Biochemist: The target is a PRD domain-containing protein from Paenibacillus, possibly just one domain of it: MFNLNEVMEEIPQKTEASAEKLEIVQTLLTDLRLMSEDISLSIPHTKAVIIGIHLLAFLRRVDLDEYLPEIEPEMFEELSTESIELSKRLFSSYQFPPTRKLDDAEVFFLAVHFEAAKSN

The starting nanobody, numbered sequentially along its chain, is: DVQLVESGGGSVQAGGSLRLSCAASGKTSGIKSMGWFRQAPGKEREGVAAGSLSGDKTYYADSVKGRFTVSLDNAENTVYLQMNSLKPEDTALYYCAASDFSASLWNSEEVYDYWGQGTQVTVSS

This is the structural model for those sequences.
Amino acid sequence: MFNLNEVMEEIPQKTEASAEKLEIVQTLLTDLRLMSEDISLSIPHTKAVIIGIHLLAFLRRVDLDEYLPEIEPEMFEELSTESIELSKRLFSSYQFPPTRKLDDAEVFFLAVHFEAAKSN
Amino acid sequence: DVQLVESGGGSVQAGGSLRLSCAASGKTSGIKSMGWFRQAPGKEREGVAAGSLSGDKTYYADSVKGRFTVSLDNAENTVYLQMNSLKPEDTALYYCAASDFSASLWNSEEVYDYWGQGTQVTVSS
Repeated sequence: MFNLNEVMEEIPQKTEASAEKLEIVQTLLTDLRLMSEDISLSIPHTKAVIIGIHLLAFLRRVDLDEYLPEIEPEMFEELSTESIELSKRLFSSYQFPPTRKLDDAEVFFLAVHFEAAKSN
Repeated sequence: DVQLVESGGGSVQAGGSLRLSCAASGKTSGIKSMGWFRQAPGKEREGVAAGSLSGDKTYYADSVKGRFTVSLDNAENTVYLQMNSLKPEDTALYYCAASDFSASLWNSEEVYDYWGQGTQVTVSS
């Protein structure tokens, strides 16, 4: 399982982010660590840094009212139910602006990271 | 971190051949798949070819099937793209990409965590 302090030190070395967004990512990664422990998923340091950078990109998409490319529903067949449910659970802990809803592409591409972590 | 270094780009006449290579270095033990994307001027970047590092699964864009061959060397963490029967429409900046996810999502840019700087391929008529 990743160390939150070490991950949060590395993320700003790899990408630009405001202190506000880094605080949100720290909260989301704290939640992720607890949720992944509940399902016995071990997320290594390198993957947690990648997930943190992905979450920053998500926050930027929310700010800019931008979206990931649409996905076909059949693409979810590539992922375990466990990875999809973890993605949905993590996003449910994030407070979306009133004008933004969670879409399938965000659920899917975050879940890809969780699925990849299961195969390490 | 993982660093990707492309080589083999250049200029060639239509009908010619080029061979691209891309070597991964650094913390490579988690890489499961590698592939090639390209971006022509004024167009969006598109998947070209990709495969598993084990070499047992390869995927191609319809536009390059039968002309391009992707191969992977697991021992060297290297992916190759043999490009035969080149056409002017193959002119693009070619990028190497790597992922710790399987090659089944080979043409989705979002699954690739590591990218090279690109190597130019120019095909003149």

Structural biologist: The structures are models, so every effect on binding is a prediction and not a measurement.

Biochemist: The binder's Asp100, in CDR3, forms a salt bridge with the target's Lys47. Does glutamate in its place leave binding intact?

Structural biologist: No, it is predicted to impair binding severely. Glu100 keeps the bridge and touches the target's Ala116, but the binder's Phe101 shifts from Glu115 and Ala116 toward Glu78 and Phe108. The extra methylene may displace the loop.

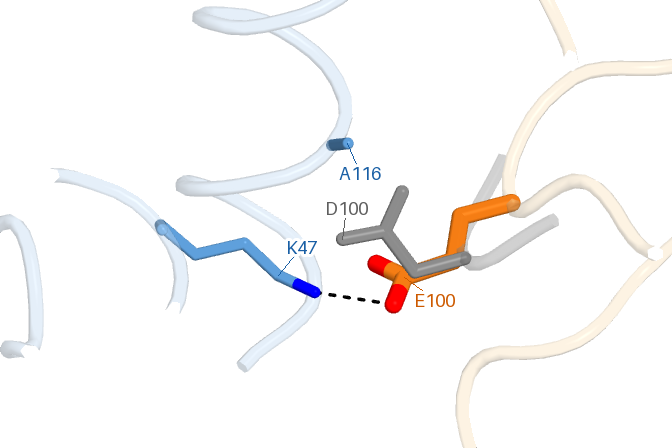
Glutamate in place of Asp100 near Lys47 and Ala116, with the old side chain gray, the new one orange and target residues blue. Here and below, any dashes link polar atoms that lie close in one sampled model; some don't hold up in repeat predictions, and the text doesn't count them.

Biochemist: Ser108 in CDR3 rests against the target's Phe109. With proline there, is binding tighter or looser than the incumbent's?

Structural biologist: Far looser, by prediction, and no reliable pose emerges. Proline restricts the backbone and removes its amide hydrogen, which this loop may not tolerate.

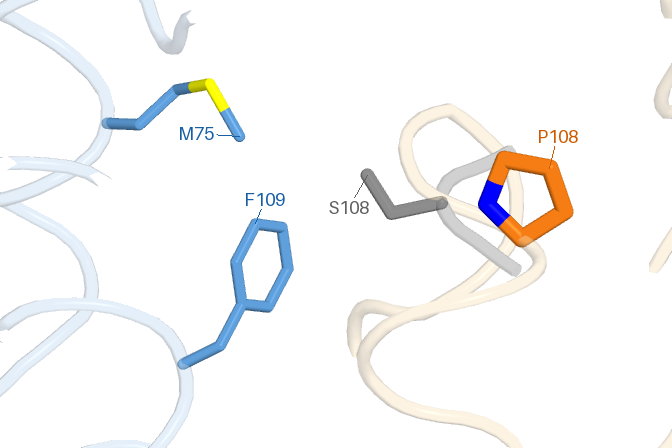
Proline in place of Ser108, overlaid on the earlier pose near the target's Met75 and Phe109.

Biochemist: Ser104 in CDR3 hydrogen-bonds to the target's Glu78. Does arginine in its place preserve affinity?

Structural biologist: No, predicted affinity drops. Arg104 pairs with Glu78 and touches Met75, but the binder's framework Asp1 loses its salt bridge to Lys14, and its Phe101 leaves Ala116. In this setting, fitting arginine may cost more than it gains.

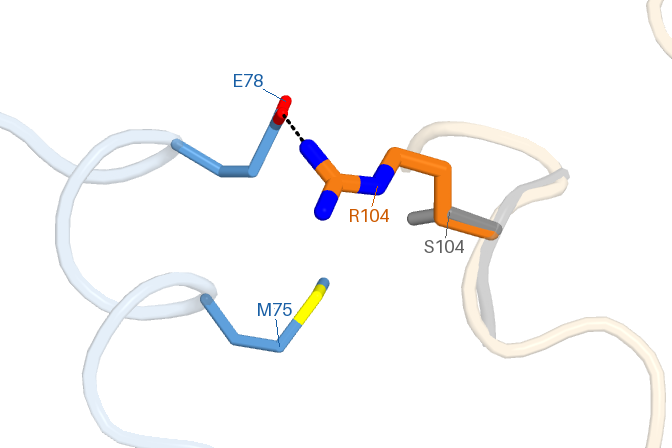
Arginine in place of Ser104 near the target's Met75 and Glu78, with the old binder overlaid on the new pose.

Biochemist: Leu105 in CDR3 lies against the target's Phe108. What does tyrosine there do to affinity?

Structural biologist: It reduces the computed affinity. Tyr105 contacts the target's Met75, Glu78 and Phe108 and hydrogen-bonds to the Met75 backbone, while the binder's Phe101 loses Ala116. The ring may be too bulky, despite its added contacts.

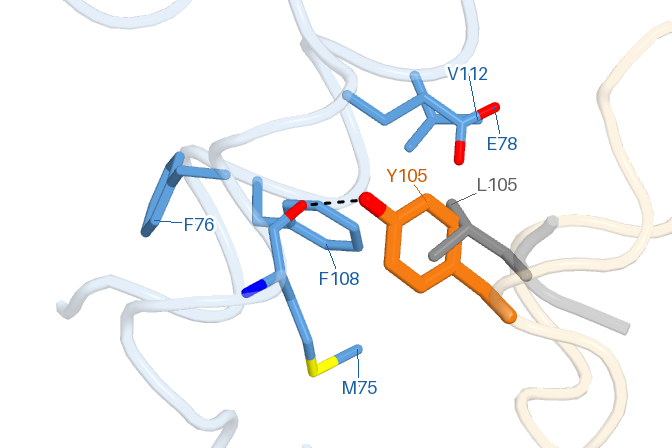
Tyrosine in place of Leu105, near the target's Met75, Glu78 and Phe108.

Biochemist: Phe101 in CDR3 nestles among the target's Leu79, Val112, Glu115 and Ala116. Would leucine be a step backward?

Structural biologist: Yes, a long one in the models, which find no convincing pose. Leucine is hydrophobic too, but probably cannot cover this patch as a broad aromatic ring does.

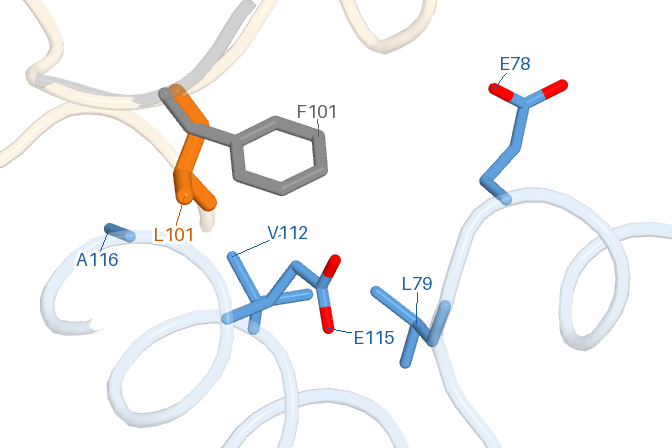
Leucine in place of Phe101, overlaid on the earlier pose near the target's Leu79, Val112, Glu115 and Ala116.

Biochemist: Glu110 in CDR3 sits against the target's Leu68 and Phe109. With glutamine in its place, would binding suffer?

Structural biologist: No, it is predicted to improve, and this mutant becomes the incumbent. Gln110 keeps the same partners, though the binder's Phe101 loses Ala116. A neutral amide is probably easier than a charge to bury against nonpolar residues.

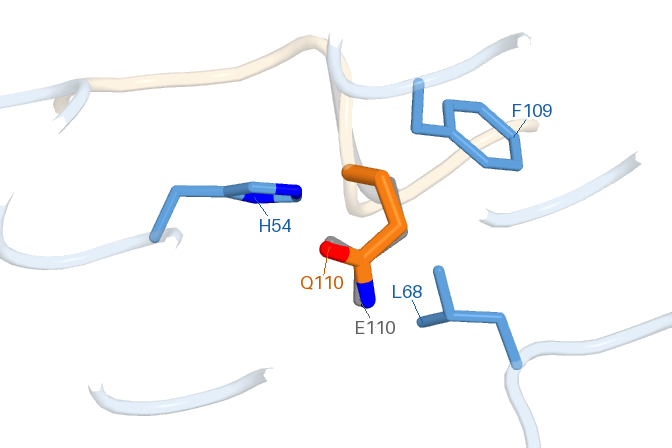
Glutamine in place of Glu110, near the target's His54, Leu68 and Phe109.

Biochemist: With Gln110 present, Asp100 still pairs with the target's Lys47. Does glutamate in place of Asp100 leave binding intact now?

Structural biologist: No, predicted binding again falls sharply. The bridge survives and no other contact changes, so the contacts don't explain the loss.

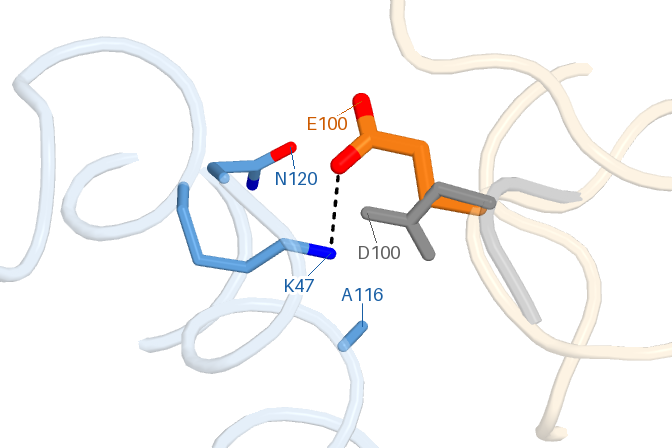
Glutamate in place of Asp100, near the target's Lys47, Ala116 and Asn120.

Biochemist: Lys32 in CDR1 hydrogen-bonds to the target's Ser119. Does a mutant with methionine there bind more tightly or more loosely than the incumbent?

Structural biologist: More loosely, in the prediction. Met32 makes no lasting contact, presumably because it lacks lysine's hydrogen-bond donor.

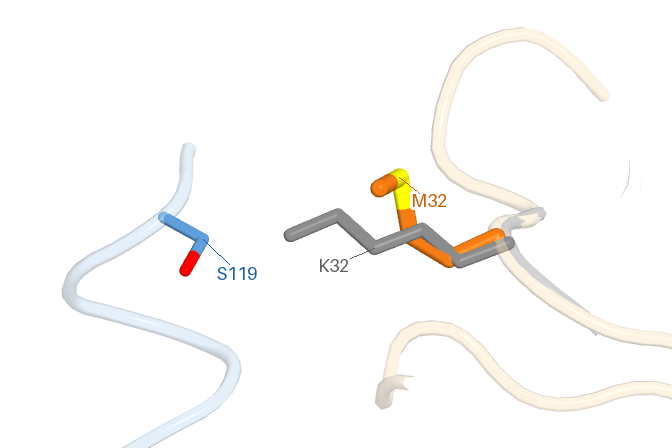
Methionine in place of Lys32, with the target's Ser119.

Biochemist: Back to Ser104 and its hydrogen bond to the target's Glu78. Does asparagine there maintain affinity?

Structural biologist: No, modelled affinity declines. Asn104 still hydrogen-bonds to Glu78 and also leans against it, so the contacts offer no clear reason.

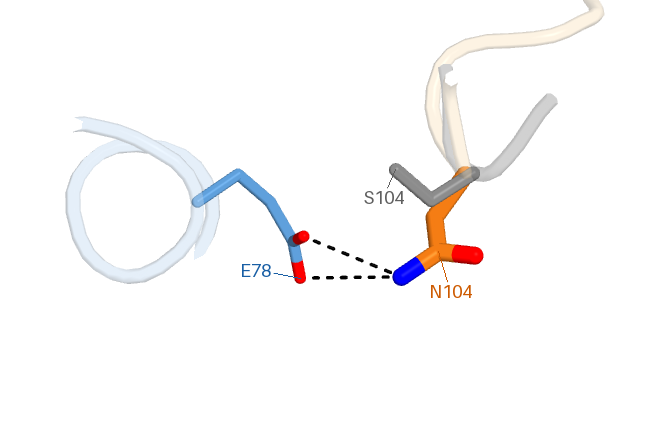
Asparagine in place of Ser104, with the target's Glu78.

Biochemist: Asp113 in CDR3 also forms a salt bridge with the target's Lys47, and it touches Ile50. What does glutamate there do to affinity?

Structural biologist: It greatly reduces predicted affinity. Glu113 keeps both partners, and the binder gains contacts with Glu78, Met75 and His113, but its Asp1 parts from Lys14. The longer acid may push the binder into a poorer position.

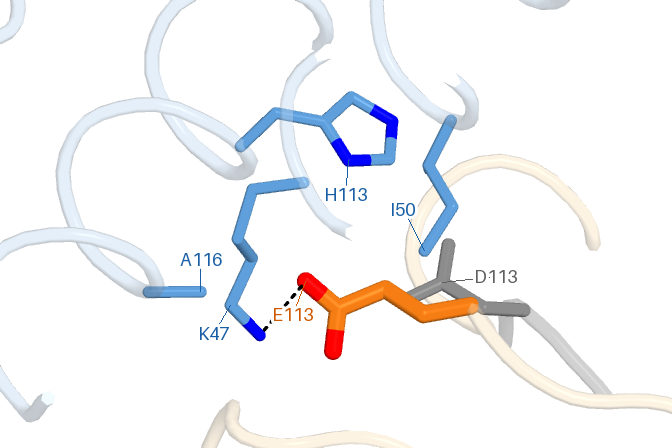
Glutamate in place of Asp113, near the target's Lys47, Ile50, His113 and Ala116.

Biochemist: Would isoleucine in place of Asp100, the other partner of the target's Lys47, be a step backward?

Structural biologist: Yes, predicted binding is much worse, with no trustworthy pose. Isoleucine cannot form the salt bridge, which probably helps anchor the loop.

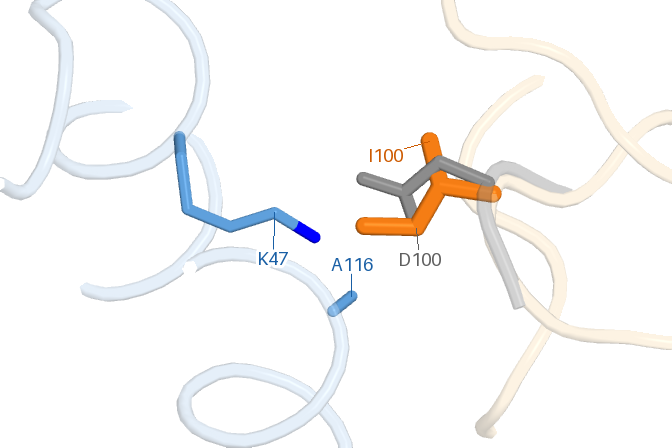
Isoleucine in place of Asp100, overlaid on the earlier pose near the target's Lys47 and Ala116.

Biochemist: Val111 in CDR3 presses against the target's Phe109 and Val112. Would binding suffer with serine there?

Structural biologist: Yes, heavily, according to the models, and the pose becomes uncertain. A small polar side chain probably leaves that hydrophobic surface poorly covered.

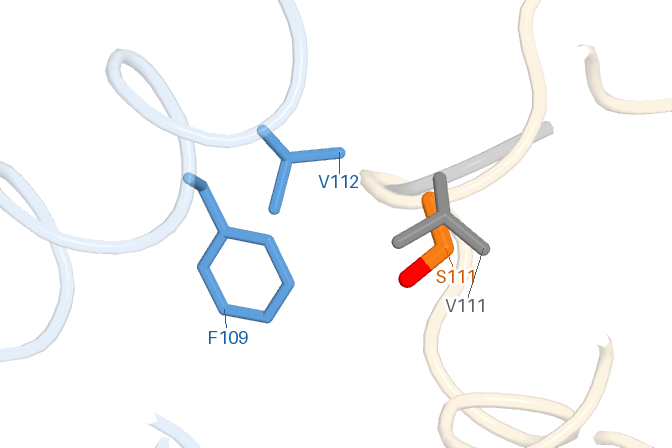
Serine in place of Val111, near the target's Phe109 and Val112.

Biochemist: Tyr114 in CDR3 only grazes the target's Ile50. Does histidine in its place leave binding intact?

Structural biologist: No, predicted binding weakens. His114 has no persistent target contact. Even a light touch on Ile50 may matter, or tyrosine may support the loop's base.

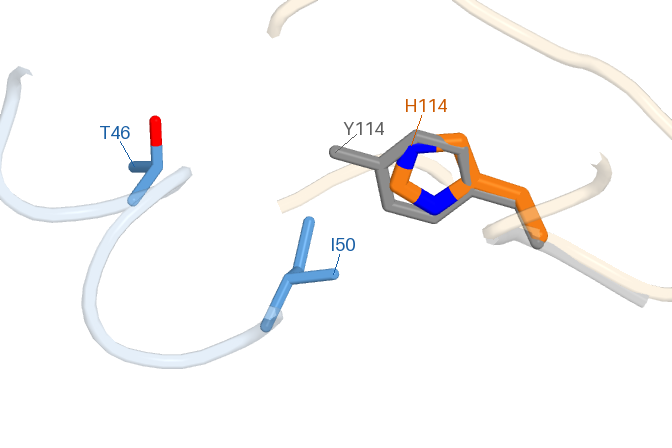
Histidine in place of Tyr114, near the target's Thr46 and Ile50.

Biochemist: Take Val111 again, against the target's Phe109 and Val112. Is binding tighter or looser with lysine there?

Structural biologist: Much looser, as modelled. Lys111 hardly reaches either residue, although other CDR3 residues gain contacts with Glu78, Met75 and Phe109. Together with serine's result, this suggests the position needs a nonpolar side chain.

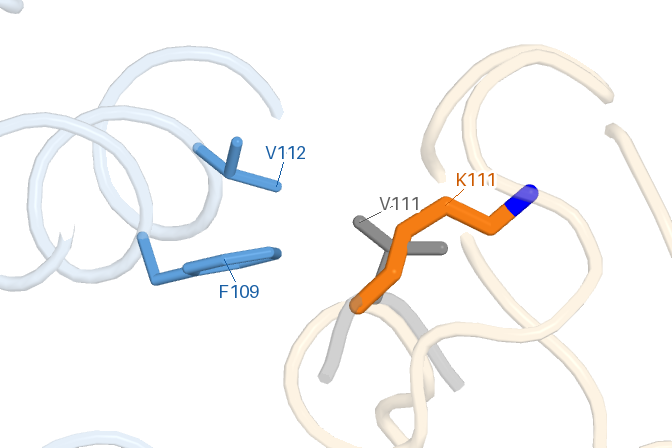
Lysine in place of Val111, near the target's Phe109 and Val112.

Biochemist: Does affinity hold with valine in place of Asp100, which pairs with the target's Lys47?

Structural biologist: No, computed affinity drops steeply, and no dependable pose is found. Since glutamate and isoleucine also fare badly, the position seems to need both aspartate's charge and its short reach.

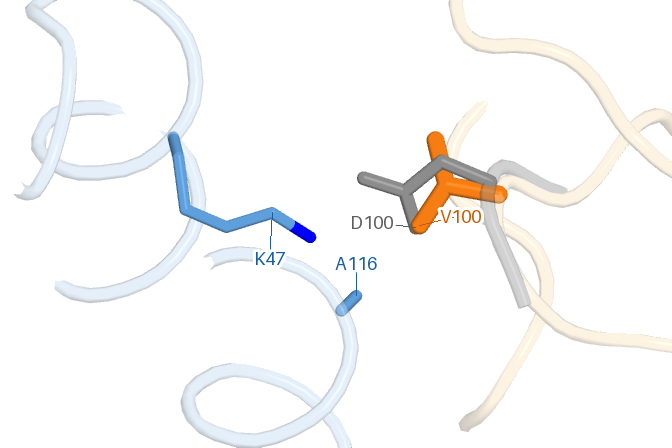
Valine in place of Asp100, overlaid on the earlier pose near the target's Lys47 and Ala116.

Biochemist: Ala103 in CDR3 has no regular contact with the target. What does serine there do to affinity?

Structural biologist: It raises predicted affinity, so Ser103 joins Gln110 in the incumbent. Ser103 and the backbone of its neighbor Ser104 now hydrogen-bond to the target's Glu78, and the binder's Leu105 reaches Met75 and Phe109. The binder's Lys32 lets go of Ser119, and its Val111 of Phe109. The new hydroxyl probably secures the loop around Glu78, outweighing those losses.

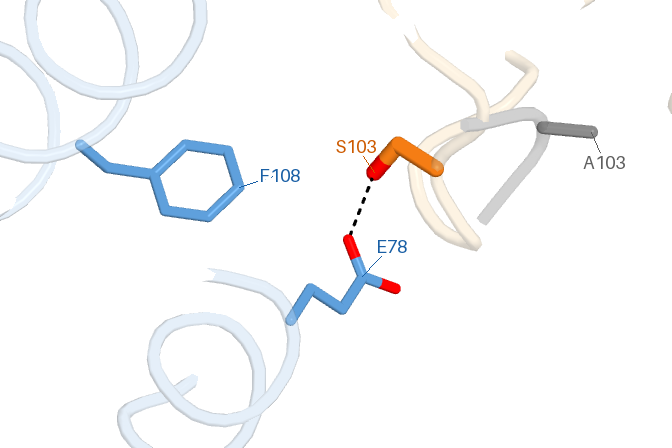
Serine in place of Ala103 near the target's Glu78 and Phe108, with the old binder overlaid on the new pose.

Biochemist: Ser104 now holds the target's Glu78 through both backbone and side chain. Would arginine there be a step backward?

Structural biologist: No, a predicted step forward, and it is kept. Arg104 retains the backbone hydrogen bond to Glu78 and adds a salt bridge to it, lies against Met75 and hydrogen-bonds to the Glu74 backbone. The same substitution hurts the starting design, so context matters. Ser103 may position the loop for arginine, though Gln110 also differs between the two backgrounds.

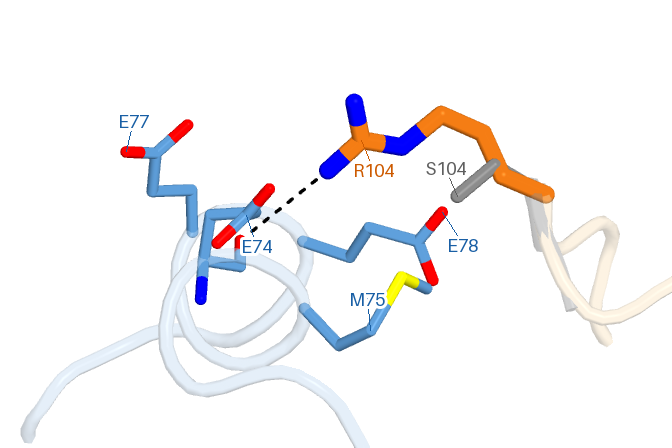
Arginine in place of Ser104, near the target's Glu74, Met75, Glu77 and Glu78.

Biochemist: Which design comes out best overall?

Structural biologist: The one carrying Ser103, Arg104 and Gln110, which has a confidently modelled interface and is predicted to bind far better than the start: DVQLVESGGGSVQAGGSLRLSCAASGKTSGIKSMGWFRQAPGKEREGVAAGSLSGDKTYYADSVKGRFTVSLDNAENTVYLQMNSLKPEDTALYYCAASDFSSRLWNSEQVYDYWGQGTQVTVSS

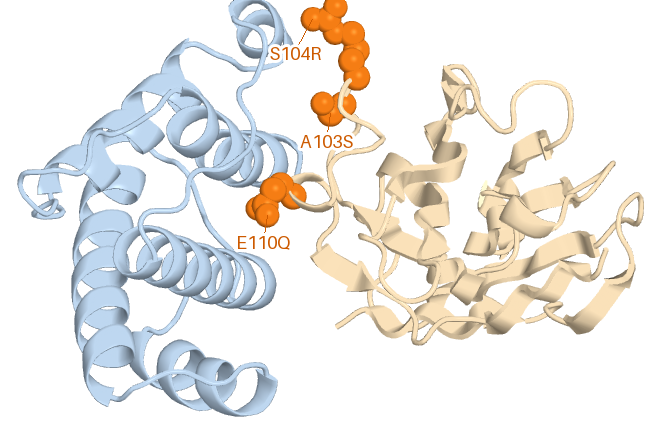
The final complex, with the target pale blue, the binder pale orange and side chains that differ from the start as orange spheres.

Biochemist: So what does this target want from a binder?

Structural biologist: The predictions favor an interface carried mainly by CDR3. The target's Lys47 is best met by short acids, the binder's Asp100 and Asp113. Its nonpolar surface suits the binder's aromatic Phe101 against Leu79 and Val112, Leu105 against Met75, Phe108 and Phe109, neutral Gln110 against Leu68 and Phe109, and Tyr114 against Ile50. The target's Glu78 favors hydrogen-bond donors: serine at binder position 103 and, with Ser103 and Gln110 present, arginine at 104. The binder's Val111 and Lys32 fare better than the replacements tried, though neither has a steady contact in the final model.

The predictions disfavor lengthening either aspartate, hydrophobic residues at binder position 100, leucine at 101, asparagine at 104, tyrosine at 105, proline at 108, and polar or charged side chains at 111. Extra contacts alone are a poor guide, since several mutants gain them while losing predicted affinity.